Nanobody design against a rhodanese domain-containing protein

The target, a rhodanese domain-containing protein from Bacteria candidate phyla: MKPKDLKSKITNKEEFILLDVREREEFEPENTIPGAQNMPMGKVFLEAAKGNLPKDKKIITICKKGGRCEIVARELEKKGYDIEHLEGGIDAWKEEAS

The starting nanobody, numbered sequentially along the chain: QVQLQESGGGLVQAGDSLRLSCTTSGSTFSDYSMGWFRQAPGEEREFGASIYRGGSTDYADSVKGRFTISRDNAKNTVYLQMNSLKAEDTAVYYCAANRGIILRILSLYNYWGQGTQVTVSS

A model of the two together, with the target as the first chain:
């Protein structure tokens, strides 16, 4: 999805999972999108394999530039998750949020 | 900050029932989803049950049908009703609070109680 679409979901107070797939060391509450929870890409795949991620909730993956989160979204979509990535990542979000 | 305190643990016989309580203090309880996790001796802490801030519940397969999680927002309290207890249910039970939606994963819970011991003798 594009940053505008994510902004609309937040403004409308829609319920969804916002998942920051960067490594733990890259993540701070202040350098992500409000409401995001950090789960590194490898951990996401591990927890999905354990059945610990919900399939009945929309998941939006974010990372810095959109690469890692796109990989996560594509692989989990193949497994039946309602999931997509933020195009251009956090960098694109910061440009749109102005 | 959120502080959590479990109570209601003890020694019971197999087949008995026990009700755990977890009282919160600090921030607004109604904004949190709550979970009960347990840790048997020599084992890792594992998911037991969760209740979303909107009221929907989830259970680990090992306790489904026997345990019921509930919440009372007016009392800032979450409960775990444990029925048909088995020796395998012997563990320290932990209450935890989470502002998110993914409720089975320990690392996503920000606040934890100190735990209450439940011992089920055969």
């Amino acid at each position: 999805m594009k940053p505008k679409d994510l902004k609309s979901k937040i403004t409308n107070k829609e319920e969804f999972i916002l998942l920051d797939v960067r490594e733990r060391e890259e993540f701070e509450p202040e350098n992500t999108i409000p409401g995001a929870q950090n789960m590194p890409m490898g951990k996401v795949f591990l927890e999905a394999a354990k059945g610990n991620l919900p399939k009945d909730k929309k998941i939006i993956t974010i990372c810095k530039k959109g690469g890692r989160c796109e990989i996560v979204a594509r692989e989990l979509e193949k497994k039946g998750y309602d999931i997509e990535h933020l195009e251009g990542g956090i960098d694109a979000w910061k440009e749109e949020a102005s | 900050q959120v502080q959590l305190q479990e109570s209601g643990g003890g020694l019971v016989q197999a087949g008995d029932s026990l009700r755990l309580s977890c009282t919160t203090s600090g921030s607004t309880f109604s904004d949190y989803s709550m979970g009960w996790f347990r840790q048997a001796p020599g084992e890792e802490r594992e998911f037991g049950a969760s209740i979303y801030r909107g009221g929907s519940t989830d259970y680990a397969d090992s306790v489904k049908g026997r345990f019921t999680i509930s919440r009372d927002n007016a009392k800032n309290t979450v409960y775990l009703q444990m029925n048909s207890l088995k020796a395998e249910d012997t563990a320290v039970y932990y209450c935890a609070a989470n502002r998110g939606i993914i409720l089975r994963i320990l690392s996503l819970y920000n606040y934890w109680g100190q735990g209450t011991q439940v011992t089920v003798s055969s």

All structures and binding outcomes here come from computation, not from measurement.

1. The first trial is I105V in the binder's CDR3, and predicted binding is improved. Isoleucine lies against target M39, E47 and N52. Valine gives up N52 but keeps the others, while binder L108 now reaches M39. The shorter side chain may let the loop settle more snugly. This design becomes the template, the best so far, on which further replacements are made.

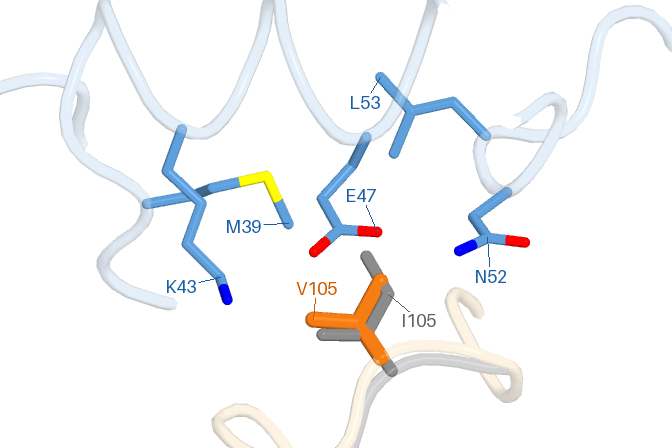
I105V beside target M39, E47 and N52, with the old side chain gray, the new one orange and target residues blue. Each close-up shows one of several predicted models, with close polar atoms joined by dashes; the text counts only contacts that most of the models share.

2. Y52F/V105L changes CDR2 and CDR3 together, and predicted affinity falls sharply. Phenylalanine lacks the hydroxyl with which binder Y52 hydrogen-bonds to target E15, and leucine brings more bulk to the spot by M39 and E47. The variant has no reliable modelled placement, and this trial cannot separate the replacements. The template stays.

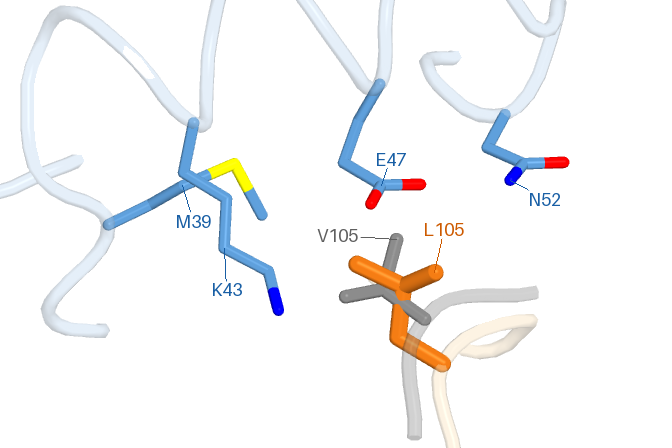
V105L near target M39, K43, E47 and N52.

3. With V105I/L106E, predicted binding is greatly reduced, so the pair is dropped. No trustworthy complex emerges. Isoleucine merely restores the starting residue, which points to L106E. Binder L106 has no consistent target contact, so it may support the loop's shape, or glutamate may be unwelcome near target E47.

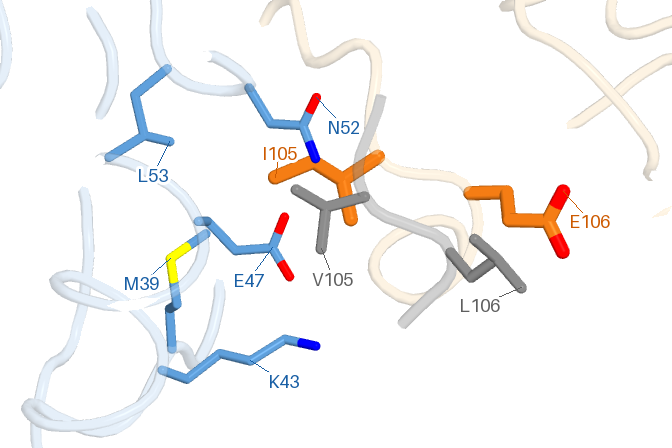
V105I/L106E, with target M39, K43, E47 and L53.

4. Next is Y52K/N98I, for which predicted affinity falls. Binder K52 loses the hydrogen bond to target E15 and puts a positive charge near K57. In CDR3, I98 only grazes target Q37, where asparagine made a hydrogen bond, and binder I101 slips off E15. Either replacement could be responsible, and neither is kept.

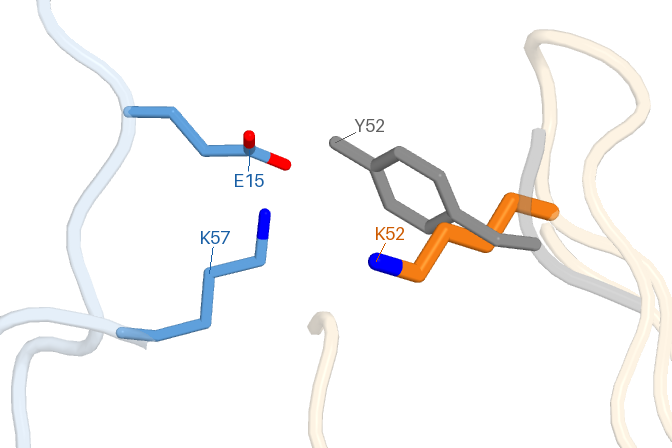
Y52K with target E15 and K57.

5. For I101Q in CDR3, predicted affinity rises. Isoleucine rests on target E15, I17 and K57. Glutamine lets go of E15, stays against I17 and K57, and hydrogen-bonds to the backbone of F16. A longer, flexible side chain seems to suit this partly polar patch. Q101 enters the template.

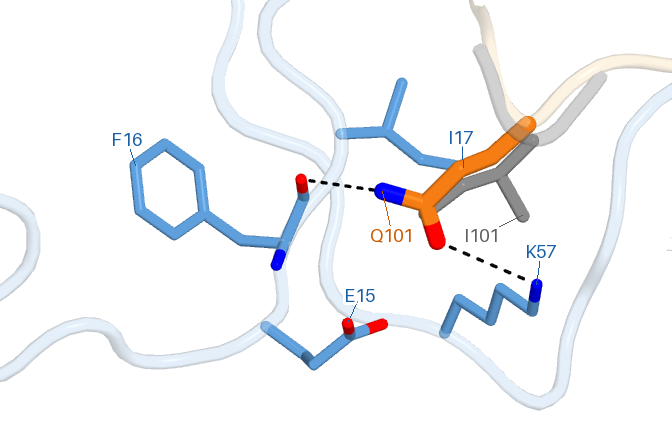
I101Q among target E15, F16, I17 and K57.

6. V105L is now tried alone, and predicted binding is greatly reduced. The fit of binder V105 against target M39 and E47 gives way to an uncertain placement, so this replacement could by itself explain trial 2. Valine and isoleucine branch next to the backbone, whereas leucine branches farther out, a shape this spot apparently accommodates poorly. Valine stays.

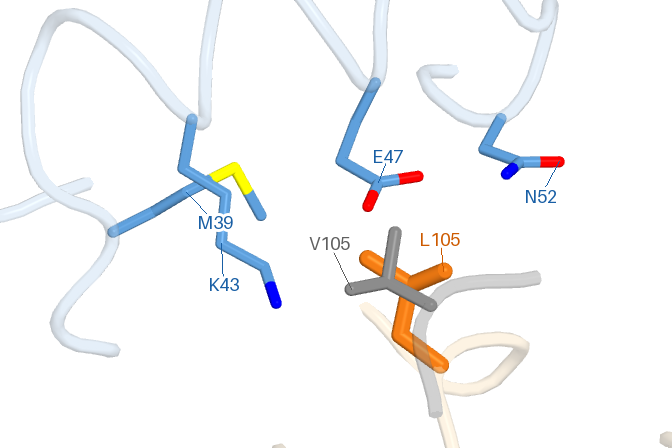
V105L alone, with target M39, K43, E47 and N52.

7. L108F puts a ring into CDR3, and predicted affinity falls. Phenylalanine touches target Q37 and M39 just as leucine does, but binder V105 loses its hold on M39. The ring probably crowds a surface that the two binder residues share. The template keeps leucine.

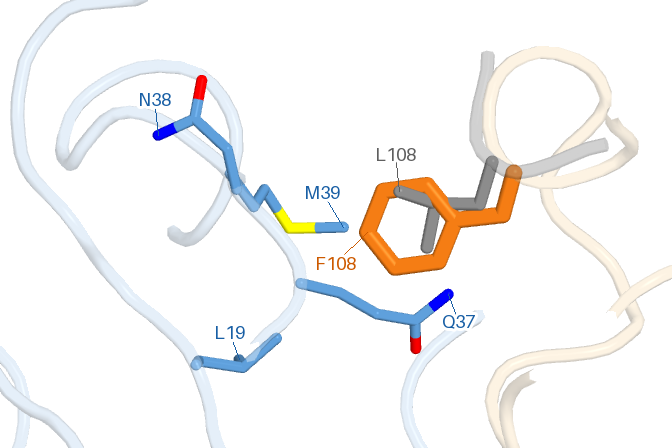
L108F by target L19, Q37, N38 and M39.

8. Y52N leaves predicted binding essentially unchanged. In the current template, binder Y52 only brushes target E15 and K57, and asparagine makes no lasting contact at all. There seems to be little to lose at this CDR2 position. The template is unaltered.

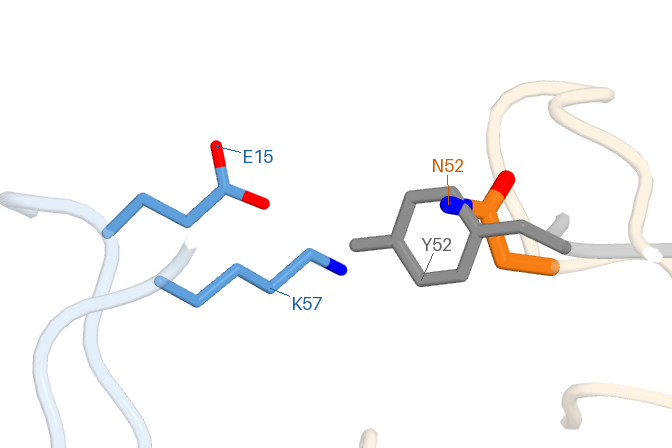
Y52N near target E15 and K57.

9. Two CDR3 replacements come together in Q101M/S107D, and predicted binding is improved. Methionine trades the backbone hydrogen bond for broad packing across target E15, F16, I17 and K57. Binder S107 hardly reaches target R24 and K43, whereas aspartate forms a salt bridge with K43. Binder L108 loses Q37. Both replacements make chemical sense, though their shares are unknown, and both join the template.

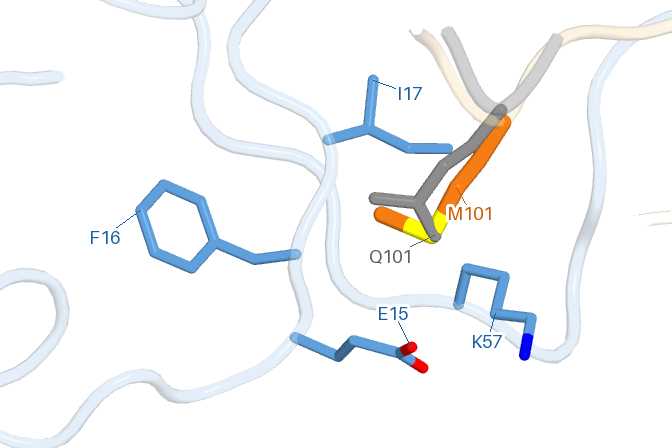
Q101M against target E15, F16, I17 and K57.

10. M101N/D107Y revisits those positions, and predicted affinity falls. Binder N101 hydrogen-bonds to the target's F16 backbone and, through its own backbone, to Q37, but packs only against I17. Y107 leans on target K43 without a salt bridge. Elsewhere, binder Y52 swaps an E15 hydrogen bond for contact with K57, I102 and L108 gain Q37, and V105 and L108 both leave M39. The new hydrogen bonds apparently fail to repay the lost packing and charge pairing. The template stands.

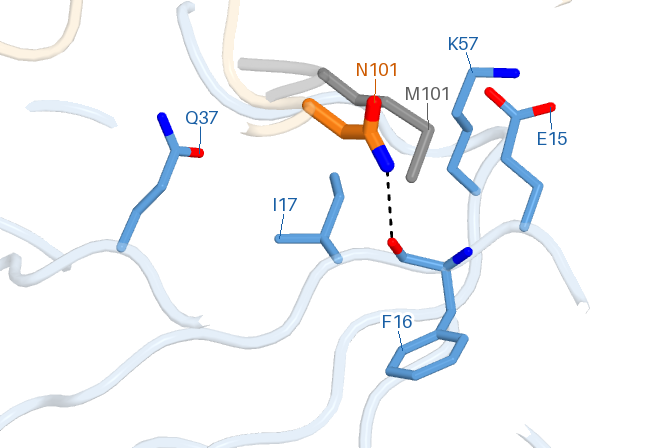
M101N with target F16, I17, Q37 and K57.

11. With N98F, predicted binding is reduced. The binder's asparagine hydrogen-bonds to target Q37, while phenylalanine can only lie against it. Together with N98I in trial 4, this suggests that Q37 is better served by a polar partner here. N98 is retained.

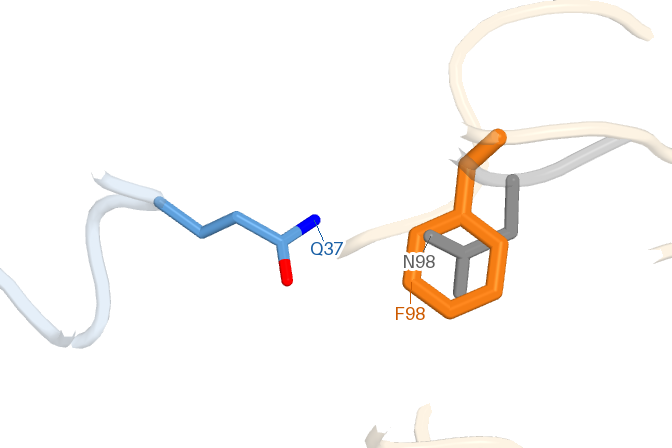
N98F next to target Q37.

12. G54S/L108Q spans CDR2 and CDR3, and predicted affinity rises. Binder position 54 has no persistent target contact as either residue. Q108 preserves leucine's packing on target M39 and adds hydrogen bonds to Q37 and the N38 backbone. Binder I102 gains Q37, and Y52 shifts from E15 to K57. Glutamine offers the more visible explanation, but it is not tested alone. Both replacements go into the template.

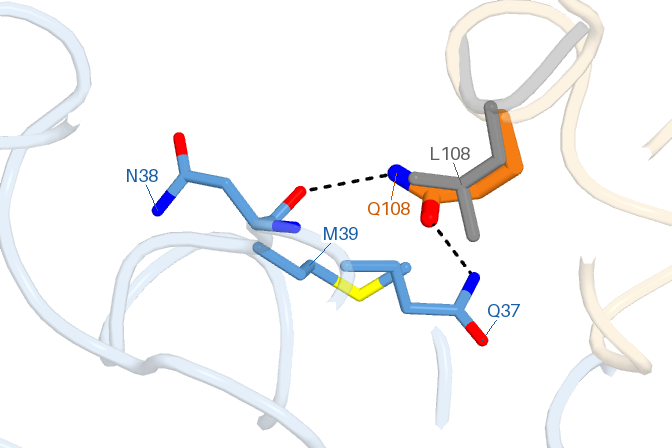
L108Q alongside target Q37, N38 and M39.

13. R104I, in CDR3, makes predicted affinity fall steeply. Binder R104 lies against target N52, and with isoleucine the complex can no longer be modelled with confidence. Arginine's reach and polar tip may suit this target loop, although that modest contact does not explain so large an effect. Arginine remains.

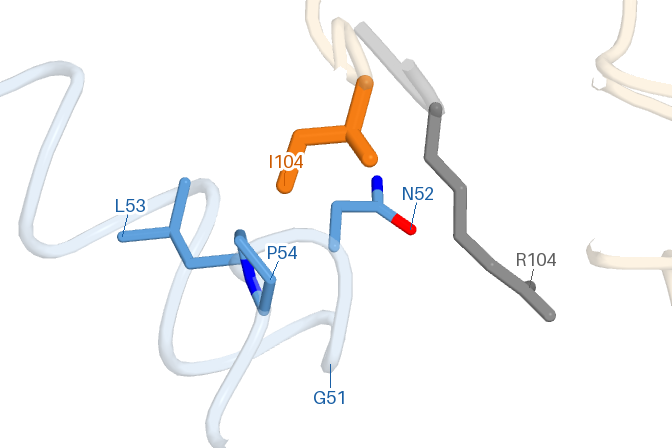
R104I laid onto the earlier design's pose, near target G51, N52, L53 and P54.

14. For Y52T/D107N, predicted binding is greatly reduced. Binder T52 loses tyrosine's contact with target K57. D107 by now forms salt bridges with both target R24 and K43, while the similarly sized but neutral asparagine scarcely reaches K43. Since Y52N was tolerated, the missing charge is the likelier cause, though it is not isolated. The pair is discarded.

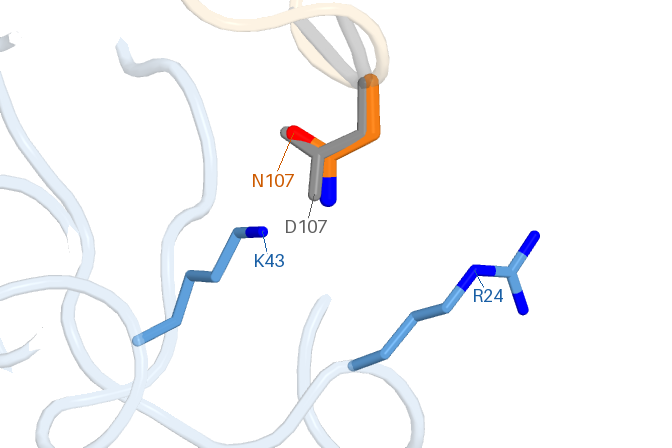
D107N facing target R24 and K43.

15. Y52R leaves predicted affinity about level. Like tyrosine, the binder's arginine rests on target K57. It adds a salt bridge with D56 but also brings its charge close to the positive K57, so attraction and repulsion may cancel. The template keeps tyrosine.

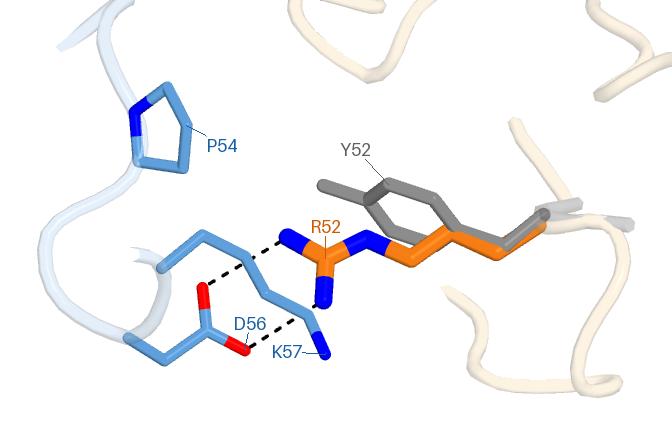
Y52R by target P54, D56 and K57.

16. With G100K in CDR3, predicted affinity falls a long way. Binder G100 only skims target Q37, whereas lysine packs against it and hydrogen-bonds to the G35 backbone. These added contacts do not account for the loss. Perhaps the loop needs glycine's small size or backbone freedom, and the template keeps it.

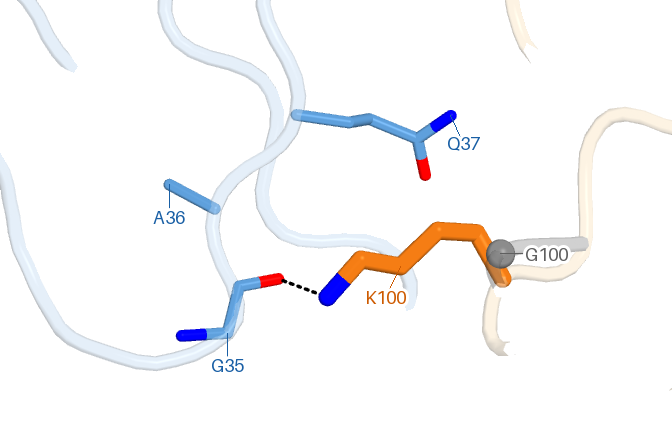
G100K near target G35, A36 and Q37.

The best design overall comes from trial 12 and carries G54S/I101M/I105V/S107D/L108Q. Its predicted binding is greatly improved over the start, and its interface is modelled with confidence.

Its sequence: QVQLQESGGGLVQAGDSLRLSCTTSGSTFSDYSMGWFRQAPGEEREFGASIYRSGSTDYADSVKGRFTISRDNAKNTVYLQMNSLKAEDTAVYYCAANRGMILRVLDQYNYWGQGTQVTVSS

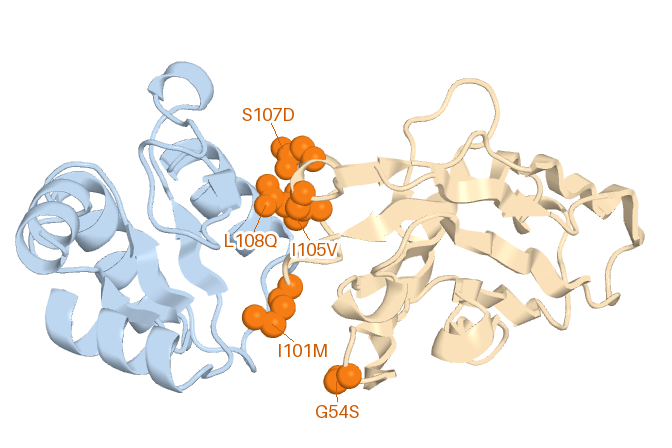
The whole final complex, with the target pale blue, the binder pale orange and side chains that differ from the start as orange spheres.

For this target, the predictions favor an interface carried by CDR3, with a hydrophobic center and polar partners around it. Binder position 101 does best with a long, flexible side chain such as methionine across target E15, F16, I17 and K57. Hydrophobic I102, never varied, covers target I17, Q37, M39 and L53, and position 105 favors a compact valine against M39 and E47. Around these, the favored binder residues are arginine at 104 by target N52, a negative charge at 107 facing R24 and K43, and glutamine at 108, which packs on M39 while hydrogen-bonding to Q37 and the N38 backbone. Binder position 52 is more forgiving, accepting asparagine or arginine with little change.

The predictions argue against leucine at binder position 105, phenylalanine at 98 or 108, isoleucine at 104, lysine at 100, glutamate at 106 and, probably, removing the charge at 107. Extra contacts alone are a poor guide, and N98, G100 and L106 are best left as they are.